Substitutions in a minibinder against an Actinomycetes Mrr-like domain protein

The target is the restriction system protein Mrr-like N-terminal domain-containing protein from Actinomycetes, possibly just one domain of it.

Target sequence: MVGKEVLKQWLVEALSELGGSAHHVRIAERIWAVHEGELRAAGDLFYTWQYDLRWAAQLLRNEGYLQKIDGRSKGIWNLTEAGRMSSSVSATEAIHIEGHVE

Starting binder sequence: DLFEGLSEAEMERYDRKFRRIMRRLRARPEVDPELLAELRALFREIMERHPPGEAEEEFRAYVRGYLAARRAEAAQ

Predicted structure:
Amino acid sequence: MVGKEVLKQWLVEALSELGGSAHHVRIAERIWAVHEGELRAAGDLFYTWQYDLRWAAQLLRNEGYLQKIDGRSKGIWNLTEAGRMSSSVSATEAIHIEGHVE
Amino acid sequence: DLFEGLSEAEMERYDRKFRRIMRRLRARPEVDPELLAELRALFREIMERHPPGEAEEEFRAYVRGYLAARRAEAAQ
């Protein structure tokens, strides 16, 4: 059974898939689309996860993985460079394998 | 944003209040309006540094999601 601590990971995952910048409603929709089964099995988290998502966002901002809110783009959450690197390592290595067969 | 500007200690204190309210709210088969009022007051307290309308918007958005979750659970 998952607890609220997974929401930091799910937030970074979802936001990365959305391009690193997105409105928090879109982030929540992506988390639901990917993790609905886990949320439905999570007990209290099924009812609280959207509140807990905001909690996770603030923790990520404190840790330097999400940009601090500046009031300009209300509701938009943005990964920092550190946040992008923590979630996108595999994409960088996907081309490293030489598949040059001629 | 709900937690904008809060220290970690403040966030933890509010989280304990939120969990207590939600546990009580979820334990009842019907949505208790007094517990919703407590939750509304908590959101206003959390966002006291924001315009009052923003706290109400966050509260209503959360309650919509909560009610949707209850309907989804009841359909099973």
């Amino acid at each position: 059974m998952v607890g609220k601590e997974v929401l930091k990971q799910w937030l970074v995952e979802a936001l990365s898939e959305l391009g690193g910048s997105a409105h928090h409603v879109r982030i929540a929709e992506r988390i639901w689309a990917v993790h609905e089964g886990e949320l439905r099995a999570a007990g209290d988290l099924f009812y609280t996860w959207q509140y807990d998502l905001r909690w996770a966002a603030q923790l990520l901002r404190n840790e330097g993985y999400l940009q601090k809110i500046d009031g300009r783009s209300k509701g938009i959450w943005n990964l920092t460079e550190a946040g992008r690197m923590s979630s996108s390592v595999s994409a960088t290595e996907a081309i490293h394998i030489e598949g040059h067969v001629e | 944003d709900l937690f904008e500007g809060l220290s970690e200690a403040e966030m933890e204190r509010y989280d304990r209040k939120f969990r207590r309210i939600m546990r009580r709210l979820r334990a009842r088969p019907e949505v208790d309006p007094e517990l919703l009022a407590e939750l509304r007051a908590l959101f206003r307290e959390i966002m006291e540094r924001h315009p009052p309308g923003e706290a109400e918007e966050e509260f209503r958005a959360y309650v919509r999601g909560y009610l949707a979750a209850r309907r989804a659970e009841a359909a099973q």

All the structures and binding effects described here are computer predictions, not measurements.

1. Phe43Tyr, in the binder's second helix, comes out ahead of the starting design in the prediction. The substitution adds a hydroxyl to a ring that only grazes the target's Tyr51, and the contact is just as marginal afterward, so the contacts don't explain the gain. This variant becomes the running best.

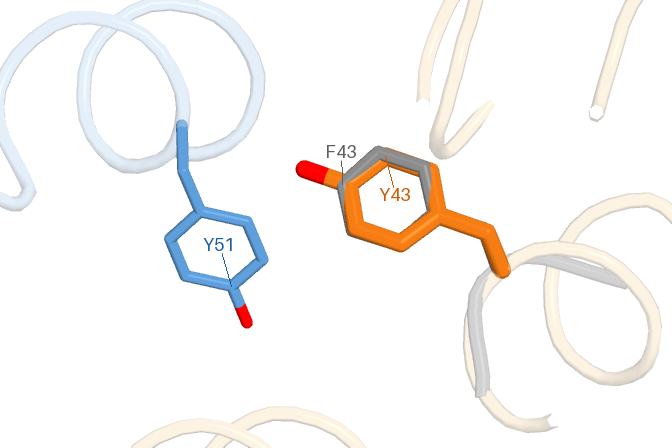
Phe43Tyr beside the target's Tyr51, with the old side chain in gray, the new one in orange and target residues in blue. Throughout, dashed lines are the polar contacts of just the one model drawn; the text follows the consensus of the predictions, so the two can differ.

2. Leu6Ser leaves predicted affinity about level. Neither leucine nor serine keeps any lasting contact with the target from this spot in the binder's N-terminal loop. A hydrogen bond between the binder's Asp15 and the target's Tyr51 disappears at no evident cost, which suggests that it contributes little. The running best keeps Leu6.

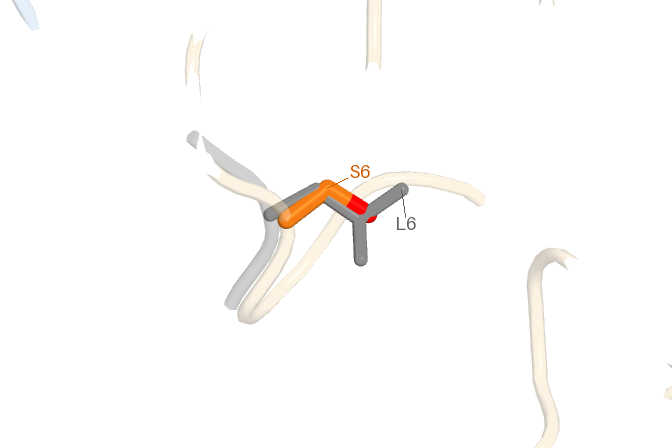
Leu6Ser, with no target residue near enough to be drawn.

3. Arg26Ala is strongly disfavored by the calculation. From the binder's first helix, arginine forms a salt bridge with the target's Asp44 and lies against its Tyr47. With alanine, the model cannot place the binder reliably. A methyl group is presumably too short to cover this patch, though removing charge and bulk together cannot show which matters. Arg26 stays.

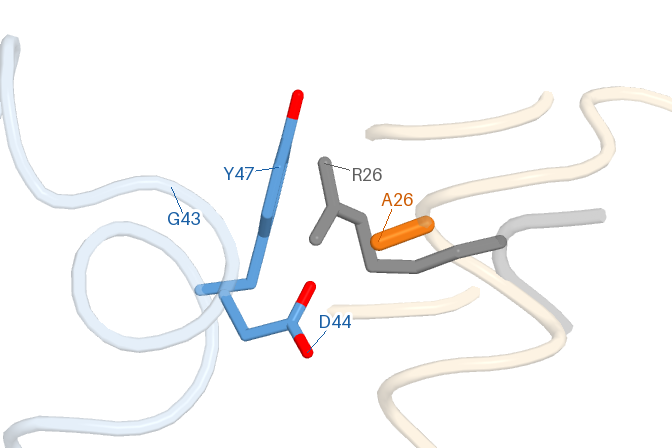
Arg26Ala with the target's Gly43, Asp44 and Tyr47.

4. With Leu2Lys, predicted affinity falls sharply. Leucine, in the N-terminal loop, rests against the target's Tyr51 and Arg54, while the lysine variant has no dependable binding arrangement. A plausible reading is that lysine gives up a compact hydrophobic contact and also brings a positive charge close to the target's arginine. The substitution is dropped.

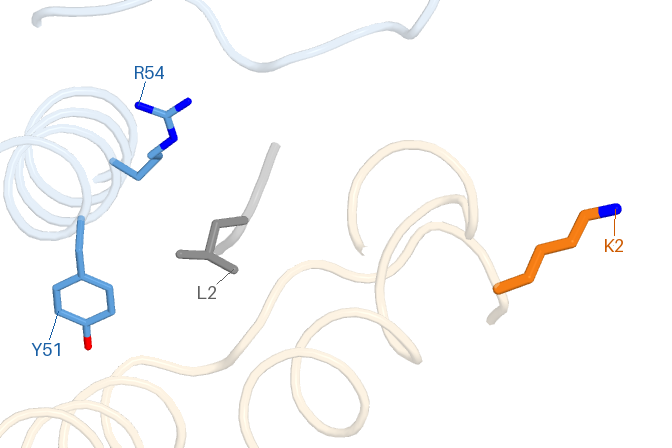
Leu2Lys, overlaid on the earlier design's pose, with the target's Tyr51 and Arg54.

5. Phe18Leu makes the design much less likely to bind, by the model. The phenylalanine extends from the first helix to meet the target's Thr48 and Tyr51. With leucine, the predicted complex is too uncertain to read contacts from. Since both side chains are hydrophobic, the site probably depends on the ring's reach or flat shape. The running best is unchanged.

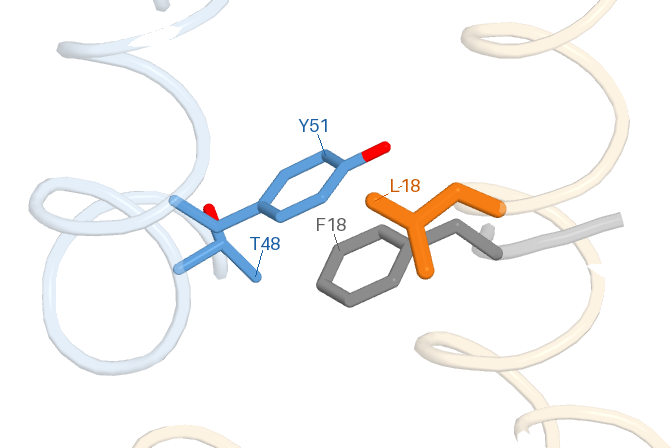
Phe18Leu with the target's Thr48 and Tyr51.

6. Arg26Lys comes out far behind in the prediction. Lysine keeps the salt bridge to the target's Asp44 but loses arginine's contact with Tyr47, and the binder's Glu73 stops resting against that tyrosine too. Positive charge alone therefore looks insufficient. Arginine's flat guanidinium group can lie along an aromatic ring in a way that lysine's small amino tip cannot, which may be the difference. Arg26 is retained.

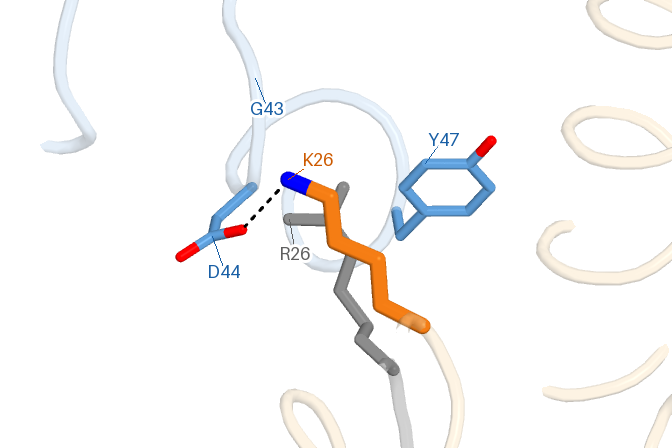
Arg26Lys with the target's Gly43, Asp44 and Tyr47.

7. Gln76Asn is essentially neutral in the calculation. At the binder's C-terminus, glutamine just brushes the target's Arg40, and the shorter asparagine has no persistent contact. Such a glancing touch from a chain end seems to be worth little, and the running best stays as it is.

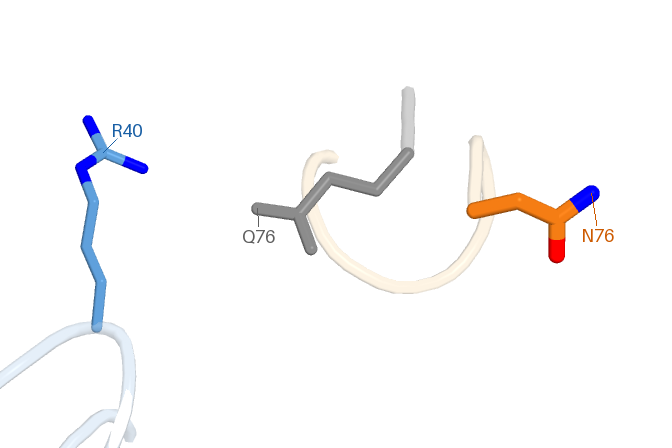
Gln76Asn near the target's Arg40.

8. Predicted affinity falls steeply with Glu58Tyr. Glutamate, in the binder's third helix, forms a salt bridge with the target's Arg54. Tyrosine still touches that arginine but has no charge to pair with it. The binder also shifts on the target, and its Asp15 loses the hydrogen bond to the target's Tyr51. The missing charge, the added bulk or both could be responsible. Glu58 stays.

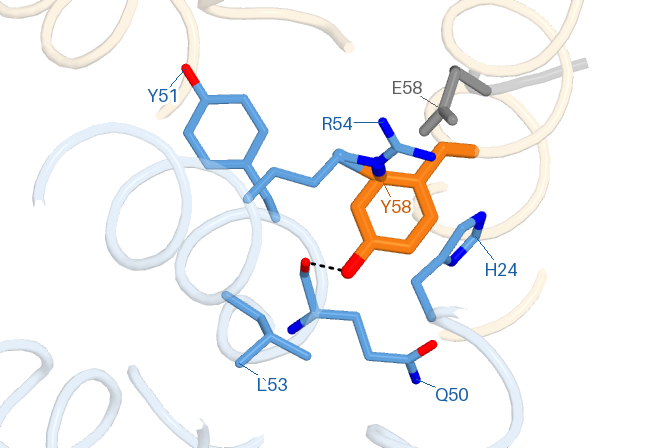
Glu58Tyr with the target's His24, Gln50, Tyr51, Leu53 and Arg54.

9. The calculation heavily disfavors Phe3Leu. From the N-terminal loop, phenylalanine reaches the target's Tyr51, Arg54, Trp55 and Gln58, whereas leucine keeps only Arg54 and Trp55. The binder's Asp1 gains contact with the target's Trp77, but its Asp15 and Arg19 lose their hydrogen bonds to the target's Tyr51 and Thr48, respectively. Leucine appears too small to fill the site, and it is not carried forward.

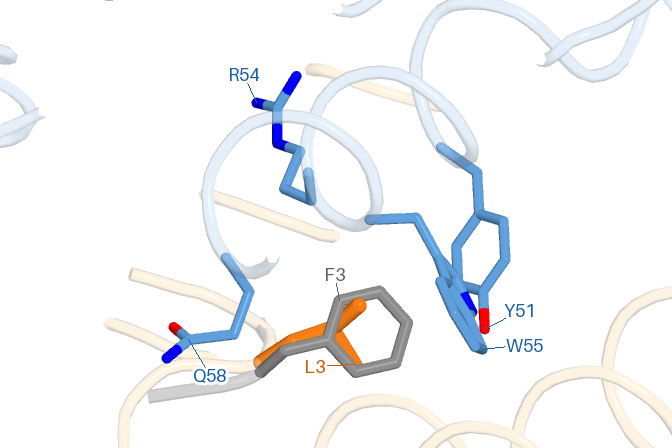
Phe3Leu among the target's Tyr51, Arg54, Trp55 and Gln58.

10. Met11Gln is much less likely to bind than the running best, by the model. Methionine, in the first helix, lies across the target's Trp55, Gln58 and Leu59. With glutamine, no trustworthy placement of the binder emerges. The side chains are similar in length, so the likely problem is a polar amide against the largely nonpolar tryptophan and leucine. Met11 is kept.

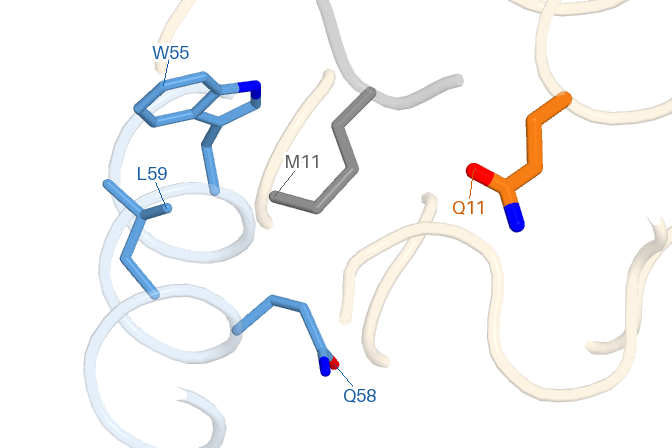
Met11Gln, overlaid on the earlier design's pose, with the target's Trp55, Gln58 and Leu59.

11. Ala69Lys comes out behind in the prediction. Both side chains touch the target's Phe46 and Tyr47 from the third helix, and the binder's Asp15 again loses its hydrogen bond to the target's Tyr51. That bond was also lost harmlessly with Leu6Ser, so the contacts offer no clear explanation. A long, charged side chain may simply suit this aromatic surface less well than a methyl group. Ala69 remains.

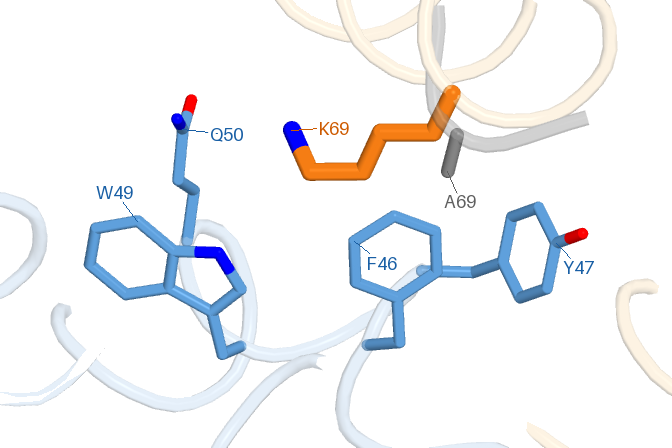
Ala69Lys with the target's Phe46, Tyr47, Trp49 and Gln50.

12. Phe18Gln brings a large fall in predicted affinity. The ring that meets the target's Thr48 and Tyr51 gives way to a flexible polar side chain, and the model cannot settle on how the binder sits. Taken with Phe18Leu, this suggests a need for a broad aromatic surface that neither replacement supplies. The running best keeps Phe18.

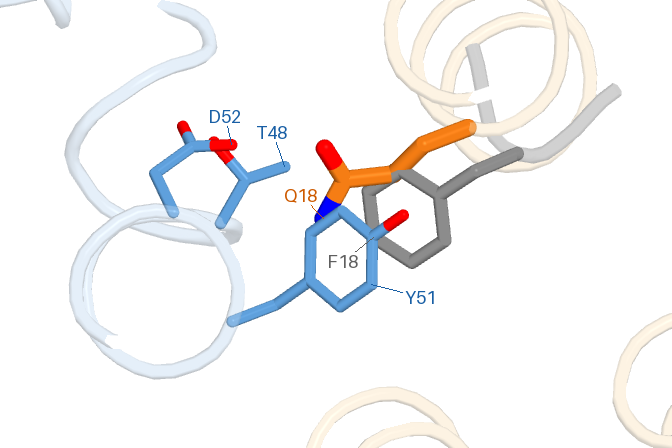
Phe18Gln with the target's Thr48, Tyr51 and Asp52.

13. By the model, Phe3Ser leaves the design far less likely to bind. Serine has little to offer in place of the ring's contacts with the target's Tyr51, Arg54, Trp55 and Gln58, and the predicted arrangement becomes unreliable. As with leucine, the result points to Phe3 as an anchor for the N-terminal loop, and it stays in place.

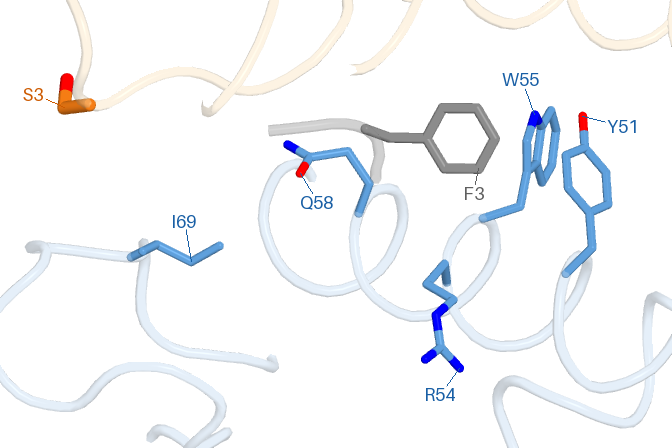
Phe3Ser, overlaid on the earlier design's pose, with the target's Tyr51, Arg54, Trp55, Gln58 and Ile69.

14. Glu58Trp finishes well behind the running best in the prediction. It removes the carboxylate that pairs with the target's Arg54, and the model finds no convincing way to seat the variant. Aromatic rings can interact well with arginine, but neither tyrosine nor tryptophan stands in for the acid here. Both are neutral and bulky, so charge and size remain entangled as causes. Glu58 is retained.

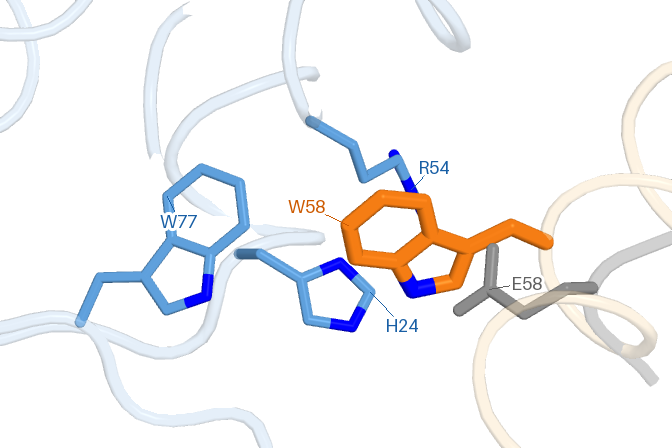
Glu58Trp, overlaid on the earlier design's pose, with the target's His24, Arg54 and Trp77.

15. Glu73Arg is favored by the calculation. Near the end of the third helix, glutamate touches the target's Tyr47 and hydrogen-bonds to it. Arginine gives up that bond but keeps the contact, adds contact with the target's Phe46 and hydrogen-bonds to the backbone of its Arg40. The gain probably comes from a longer side chain that covers more aromatic surface and can donate to a backbone carbonyl. Phe43Tyr/Glu73Arg becomes the running best.

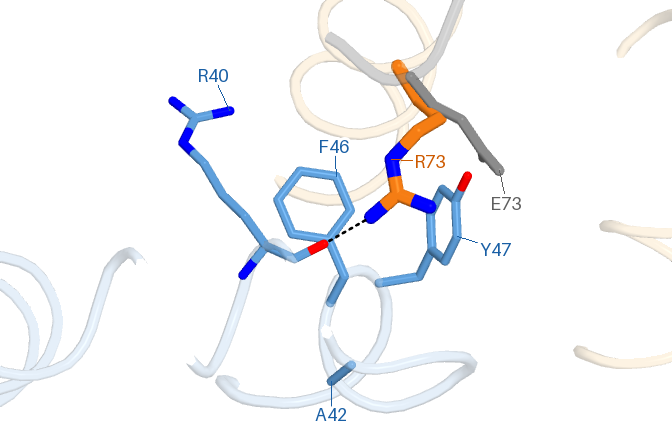
Glu73Arg with the target's Arg40, Ala42, Phe46 and Tyr47.

16. Phe18Leu, now made alongside Arg73, is strongly disfavored by the calculation. This time the contacts can be read: leucine still touches the target's Tyr51 but no longer reaches Thr48. The binder's Arg19 loses its hydrogen bond to that threonine, and its Glu8 loses contact with the target's Leu59, although Arg73 gains a hydrogen bond to the target's Tyr47. This supports the idea that the larger ring is needed to span Thr48 and Tyr51. Phe18 stays.

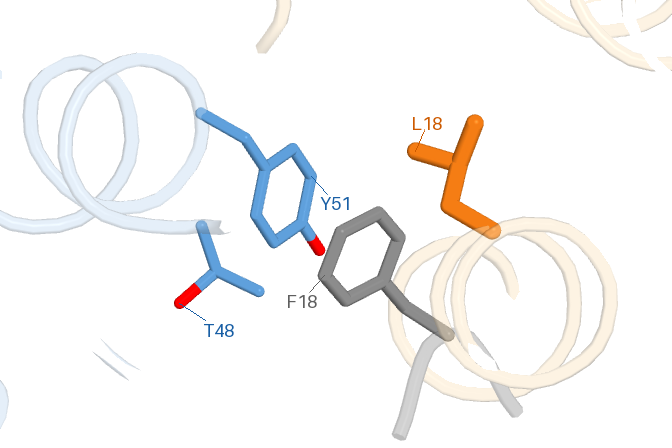
Phe18Leu in the design carrying Arg73, with the target's Thr48 and Tyr51.

17. Arg26Phe comes out roughly even with the running best in the prediction. Phenylalanine cannot form the salt bridge with the target's Asp44, yet it lies against both Asp44 and Tyr47, as arginine does. Lysine kept the salt bridge, lost Tyr47 and fared much worse, so a large, flat group on Tyr47 seems to matter more than charge. One caution is that lysine and alanine were tried before Arg73 was present. With no gain, Arg26 is kept.

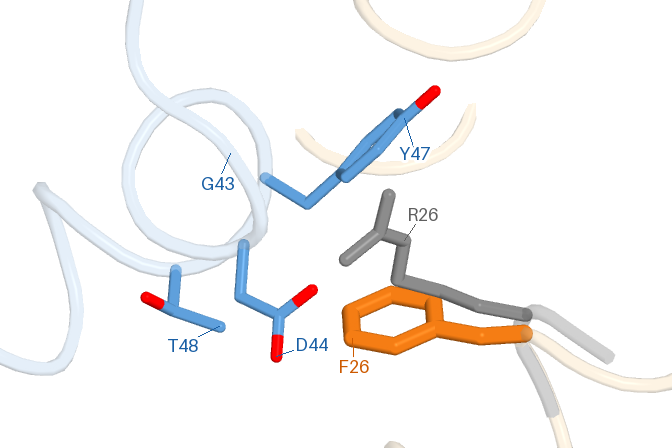
Arg26Phe with the target's Gly43, Asp44, Tyr47 and Thr48.

18. When Met11Gln is made in the design carrying Arg73, predicted affinity falls a long way. Glutamine holds on to the target's Trp55 but loses methionine's contacts with Gln58 and Leu59, and the binder shifts. Its Asp1, Glu8 and Tyr62 lose contact with the target's Ile69, Leu59 and Thr48, respectively. These scattered losses suggest that the nonpolar methionine helps position the whole binder. The substitution is not adopted.

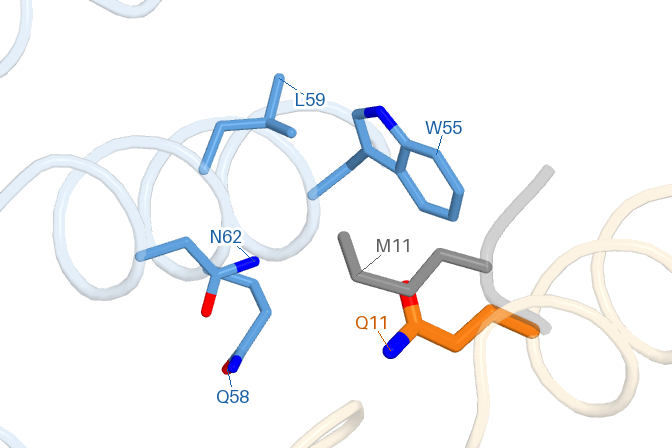
Met11Gln in the design carrying Arg73, with the target's Trp55, Gln58, Leu59 and Asn62.

The best design overall is Phe43Tyr/Glu73Arg, which comes out far ahead of the starting design in the prediction and has a confidently modelled interface.

Final binder sequence: DLFEGLSEAEMERYDRKFRRIMRRLRARPEVDPELLAELRALYREIMERHPPGEAEEEFRAYVRGYLAARRARAAQ

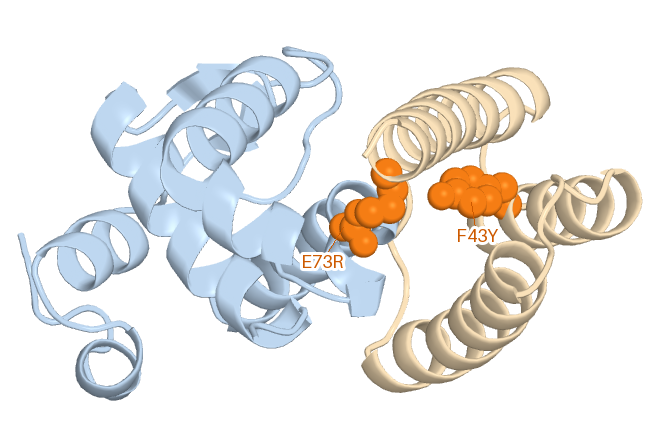
The whole final complex, with the target in pale blue, the binder in pale orange and the side chains that differ from the start as orange spheres.

The predictions favor a binder that covers this target's exposed aromatic residues with side chains of the right size and shape. Around the target's Tyr51 and Trp55, that means aromatic rings at binder positions 3 and 18, and nonpolar side chains such as Leu2 and Met11. Around the target's Phe46 and Tyr47, they favor a large, flat group at binder position 26 (arginine or phenylalanine), a small alanine at 69 and an arginine at 73 that also reaches the target's backbone. Glutamate at binder position 58 is preferred opposite the target's Arg54, and tyrosine is preferred to phenylalanine at 43, for reasons the contacts don't reveal.

On the same computed evidence, avoid shrinking the binder's rings at 3 and 18, even to leucine, and avoid lysine at 2, 26 or 69, alanine at 26, glutamine at 11 and bulky aromatics at 58. Binder positions 6 and 76 tolerate the substitutions tried. Other binder residues, including Asp1, Arg19, Tyr62 and Tyr66, contact the target in the model but were never varied, so their importance is untested.